# Side-chain swaps in a minibinder against a recombinase catalytic domain

A lone phenylalanine is the only aromatic residue at this largely helical site on a resolvase/invertase-type recombinase catalytic domain-containing protein from a Pseudonocardiales bacterium. The binder has 90 residues. All structures and changes in binding described here are computed, and none is measured.

Target: MTANVRPLAFGYLRLSATDPPDVTDQLIAALHAHAYREGLALADIYLDLLDPPVDHPDRSGFCTLMDTLRRYDTCTVLIPTPGHLSRQPDNYAARRTIIEAEAGARLLVIHPAAMSTEQADQ

Starting binder: SIRDRGLATLDAIEALLNKEEVDFTKLERALARLRKLFKMADPNGAKIAQAMQPIAKNAHEAGKKINDPETRGLLLMAVKTLKRQARRIN

Initially, binder helices 1 and 4 and nearby loops meet the target. Each variant is built on the current lead and compared with it, beginning with the starting design.

## R5L and R84A

The R5L and R84A change is predicted to hurt binding. In helix 1, leucine packs against target A101 as arginine did. In helix 4, alanine gives up R84's salt bridge to target E102, and binder K80 loses its bridge to target D58. These losses may explain the decline.

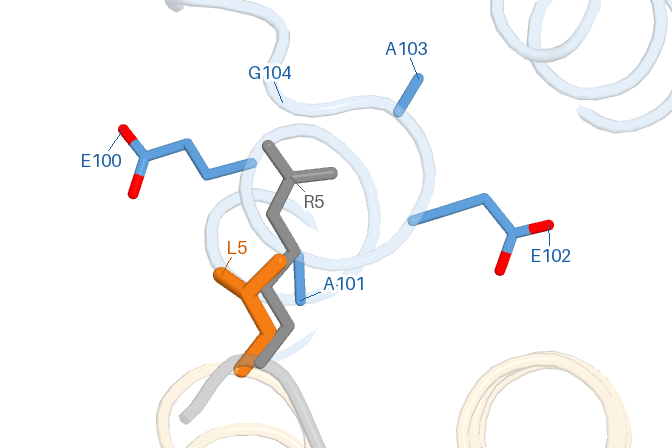
R5L near target A101 and E102, with the old side chain gray, the new one orange and target residues blue. In every panel, a dashed line is a polar contact in that particular model; the text follows the consensus of the predictions, so the two can differ.

## K19F and R84Y

The binder bearing K19F and R84Y is expected to engage the target far less tightly than the current lead. Loop residue K19 hydrogen-bonds to target Q88 and N91, whereas phenylalanine cannot and makes no lasting contact. Tyrosine rests against target R70 but forfeits the E102 salt bridge.

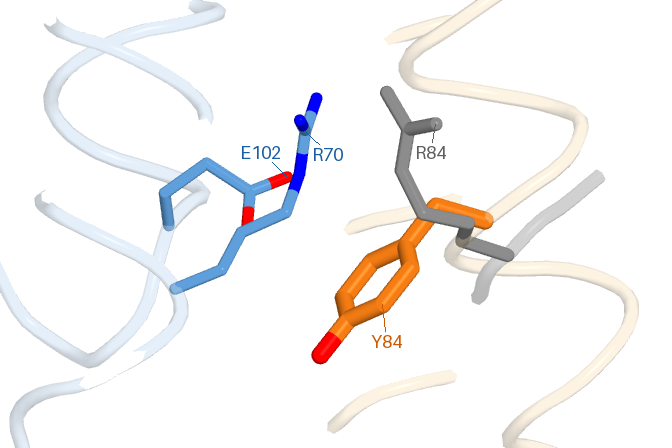
R84Y with target R70 and E102.

## M77V and R84Y

Here M77V and R84Y keep predicted binding about steady. In helix 4, M77 touches target F62 and I98, while valine meets F62, C63 and M66. Tyrosine again lacks the E102 bridge, so that loss is tolerable in this setting, perhaps offset by binder K80 now pairing with target D67.

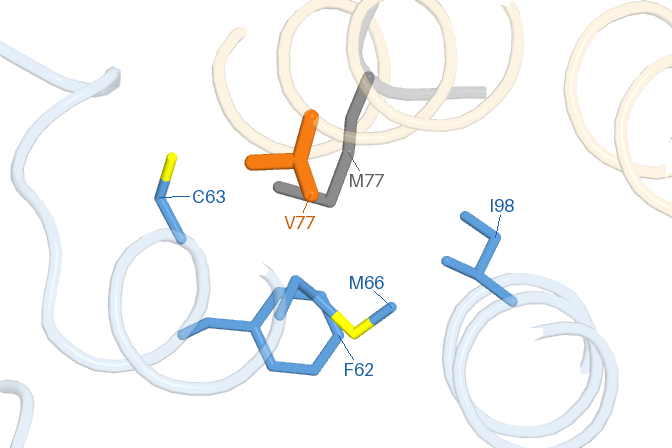
M77V with target F62, C63, M66 and I98.

## K19Q and T81Y

The K19Q and T81Y change is roughly neutral for modelled binding. Glutamine, unlike phenylalanine, preserves the hydrogen bond to target N91, though not that to Q88. In helix 4, tyrosine trades threonine's hydrogen bond to target E102 for wider packing over M66, I98 and E102.

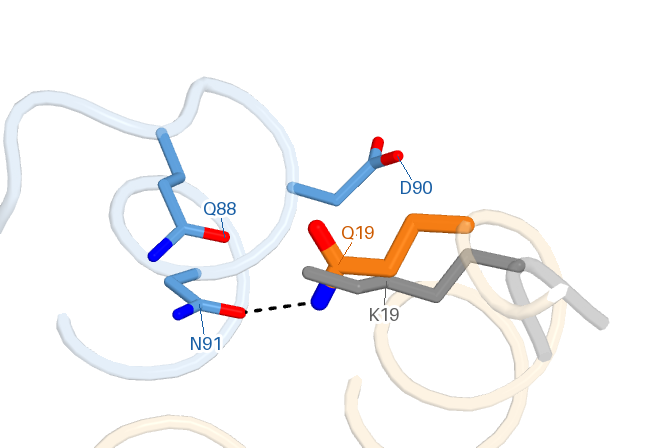
K19Q with target Q88, D90 and N91.

## K19L and L74P

The binder bearing K19L and L74P is predicted to hold the target far less tightly than the current lead. No reliable bound arrangement emerges. Leucine cannot supply K19's hydrogen bonds, and proline may distort helix 4 where L74 lies against target N91 and R95.

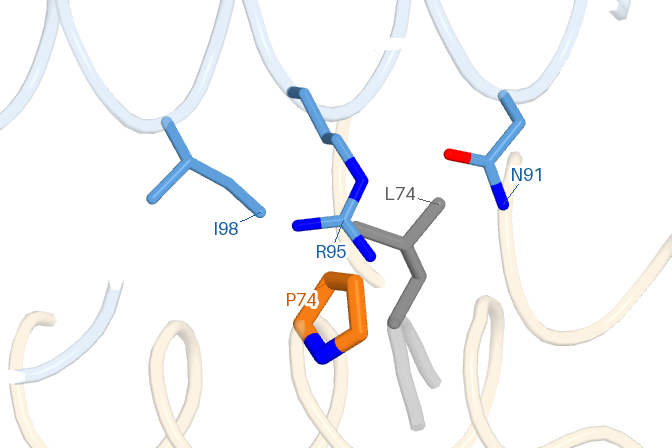
L74P with target N91, R95 and I98.

## L74Y and R84Y

Here L74Y and R84Y sharply lower computed binding. The binder's placement is uncertain, so its new contacts are unknown. Because R84Y is tolerated alongside M77V, suspicion falls on tyrosine 74, which may be too bulky for leucine's space.

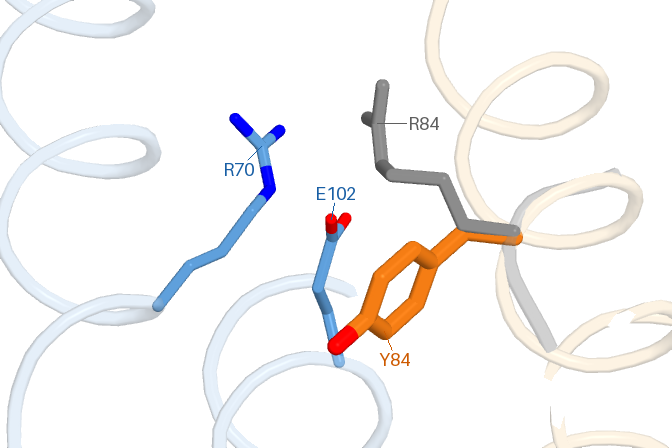
R84Y with target R70 and E102, the variant overlaid on the earlier design's pose.

## A8R and R88F

The A8R and R88F change is predicted to be about neutral for binding. Helix 1 alanine only grazes target T97 and A101, while arginine reaches a salt bridge with E100. Phenylalanine drops binder R88's faint contact with target E102. The new bridge brings no evident net gain, possibly because exposed charges already interact well with water.

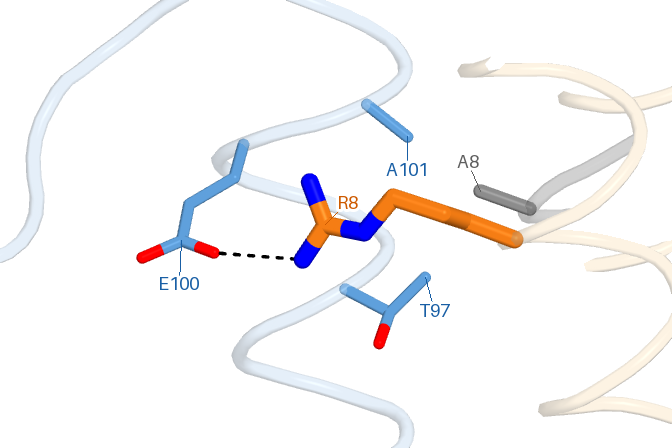
A8R with target T97, E100 and A101.

## R5M and L74F

The binder bearing R5M and L74F is expected to grip the target far less tightly than the current lead. It cannot be placed with confidence. The swaps alter the residues lying against target A101 and against N91 and R95. Crowding by a ring at binder position 74 is again plausible but unproven.

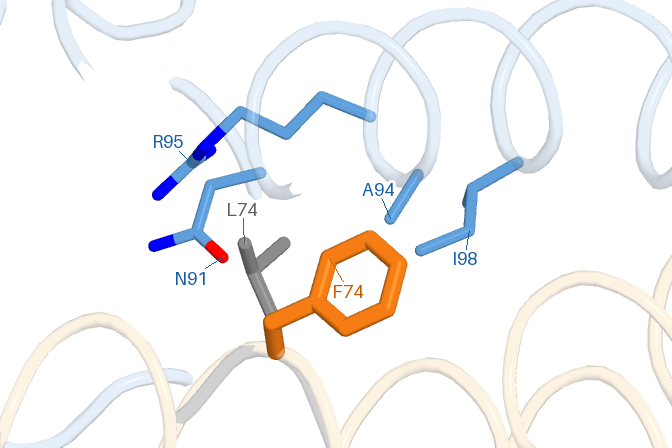
L74F with target N91, A94, R95 and I98, the variant overlaid on the earlier design's pose.

## D68L and T71Q

Here D68L and T71Q greatly lower predicted binding. Leucine removes the hydrogen bond from loop residue D68 to target Q88. In helix 4, glutamine keeps threonine's bond to target N91, but neighboring binder E70 leaves target S86 and N91 and pairs with R95. This polar network appears sensitive to side-chain length and chemistry.

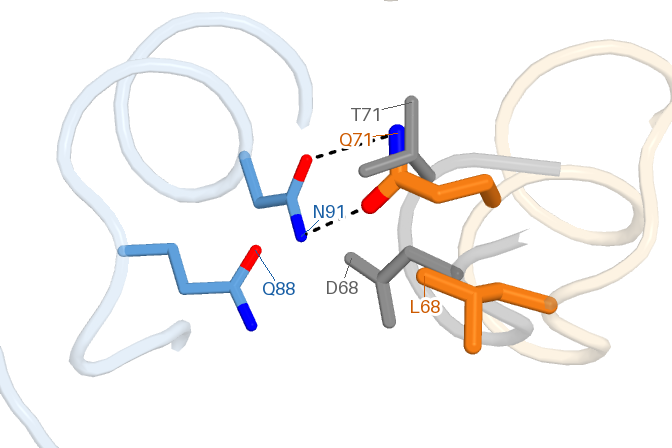
T71Q and D68L with target Q88 and N91.

## R5A and E70P

The R5A and E70P change hurts modelled binding badly. No dependable complex results. Alanine shortens the side chain that meets target A101. Proline, early in helix 4, can reproduce neither E70's salt bridge to target R14 nor its hydrogen bonds to S86 and N91.

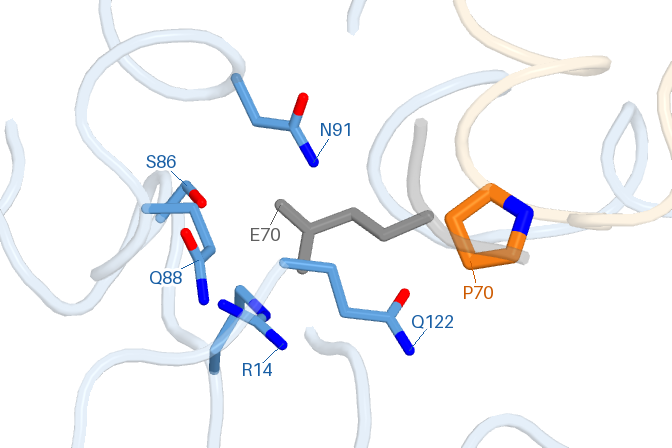
E70P with target R14, S86, Q88 and N91.

## R5K and R88Q

The binder bearing R5K and R88Q is predicted to engage the target about as tightly as the current lead. Lysine retains arginine's charge and its packing on target A101. Glutamine makes no stable contact, but binder R88 scarcely reaches target E102 anyway.

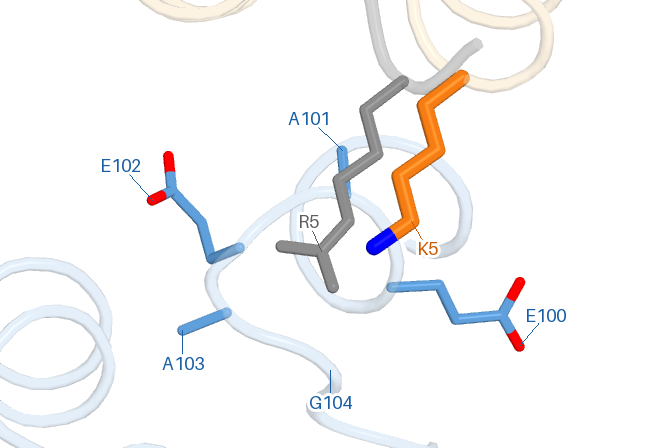
R5K near target E100, A101 and E102.

## T71L and R84D

Here T71L and R84D lower expected binding steeply. The model finds no trustworthy placement. Leucine cannot make T71's hydrogen bond to target N91, and aspartate turns R84's attraction to target E102 into likely repulsion. Either could contribute.

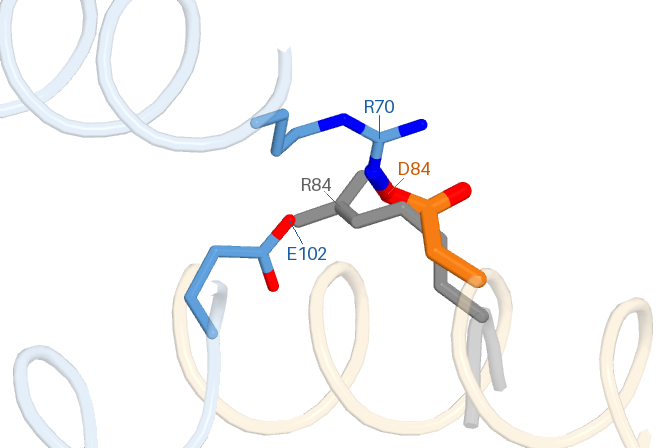
R84D with target R70 and E102.

## G73D and M77Y

The G73D and M77Y change is predicted to help binding, and this variant becomes the current lead. Tyrosine keeps methionine's contacts with target F62 and I98 and adds C63 and M66, covering more of this nonpolar patch than methionine or valine does. Position 73 makes no sustained contact before or after, though replacing glycine could stabilize helix 4, so credit cannot be separated. Binder E70 gains a hydrogen bond to target Q88 and loses its R14 bridge.

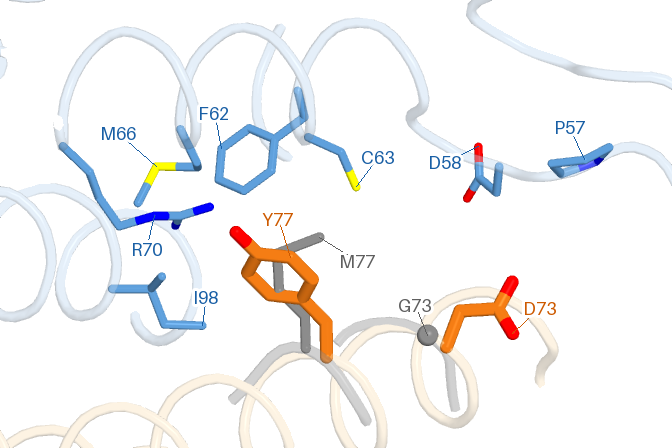
M77Y and G73D with target F62, C63, M66, R70 and I98.

## P43N and Q85R

The binder bearing P43N and Q85R is computed to engage the target more tightly than the current lead, and replaces it. In helix 4, Q85 by now only brushes target A101 and E102, whereas arginine packs against E102 and forms a salt bridge with it. Position 43, in helix 3, has no lasting contact either way.

The binder also shifts. Its helix 1 loses contacts, while helix 3 brings N44 onto target A101 and I48 onto I98 and A101. Removing proline may assist this, but neither swap is tested alone.

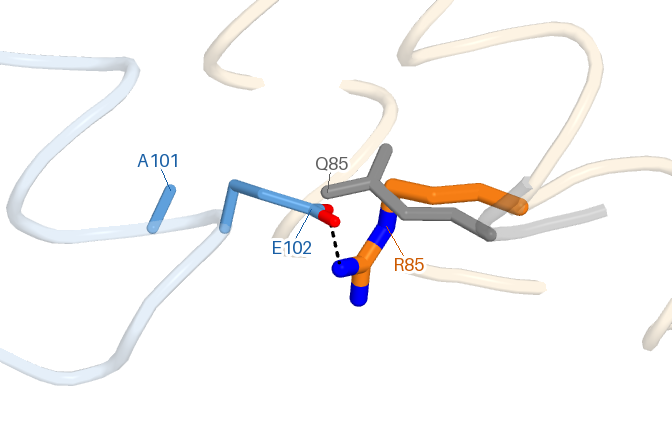
Q85R with target A101 and E102.

## I48H and L74M

Here I48H and L74M drastically lower predicted binding. The bound geometry is unresolved. Polar histidine may suit target I98 and A101 less well than isoleucine, and flexible methionine may fit less snugly than leucine against target N91, A94 and R95.

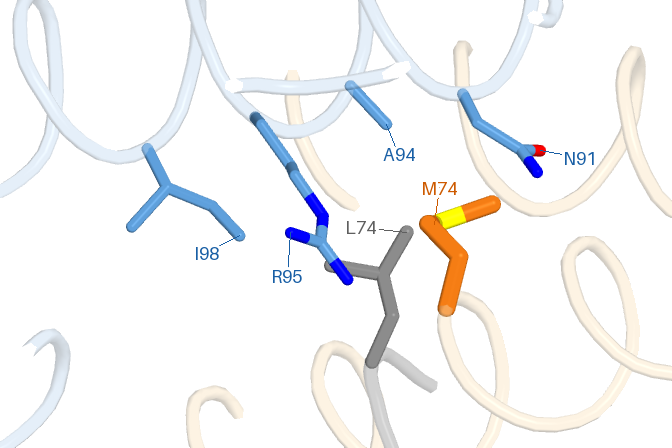
L74M with target N91, A94, R95 and I98.

## N44G and E70M

The N44G and E70M change is expected to hurt binding severely. Glycine all but loses N44's contact with target A101. In the current lead, E70 forms a salt bridge with target R59 and a hydrogen bond with S86. Methionine makes neither, lying against target D48 and P52 instead, and binder D68 loses its bond to target Q88. Disruption of this network probably contributes.

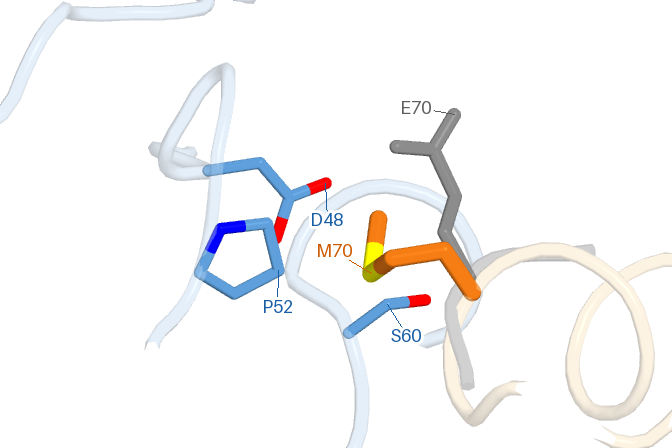
E70M with target D48, P52 and S60, the old binder overlaid on the new pose.

## The final design

The best design carries P43N, G73D, M77Y and Q85R. It is predicted to bind far better than the start, through a confidently modelled interface centered on helices 3 and 4.

Final binder: SIRDRGLATLDAIEALLNKEEVDFTKLERALARLRKLFKMADNNGAKIAQAMQPIAKNAHEAGKKINDPETRDLLLYAVKTLKRRARRIN

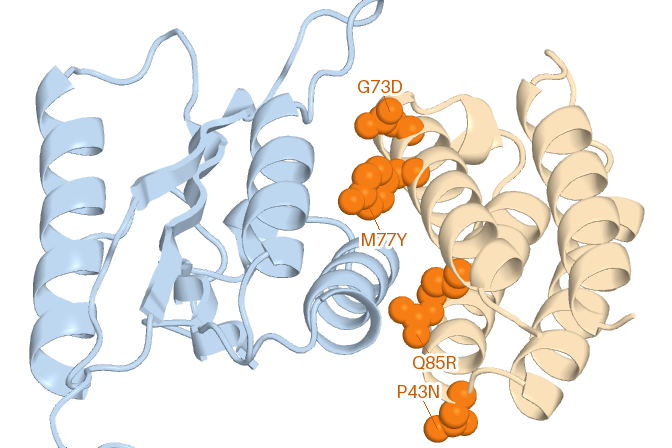
The final complex, with the target pale blue, the binder pale orange and side chains that differ from the start as orange spheres.

## What the target wants

The predictions favor nonpolar packing flanked by polar anchors, although paired swaps leave individual contributions uncertain. Binder Y77 lays a broad ring against target F62, C63 and I98 and hydrogen-bonds to R70. Branched aliphatic side chains suit binder position 48, over target I98 and A101, and position 74, over N91, A94 and R95.

On one side, the favored anchors are acidic D68 and E70 and small, polar T71, which together engage target R59, S86, Q88 and N91. On the other, binder R84 and R85 offer positive charge to target E102, though R84 is sometimes dispensable.

The predictions argue against nonpolar replacements at binder positions 68, 70 and 71, proline at 70 or 74, and probably negative charge at 84. Every variant that replaces L74, whether with proline, an aromatic ring or methionine, fares far worse, so they favor keeping that leucine.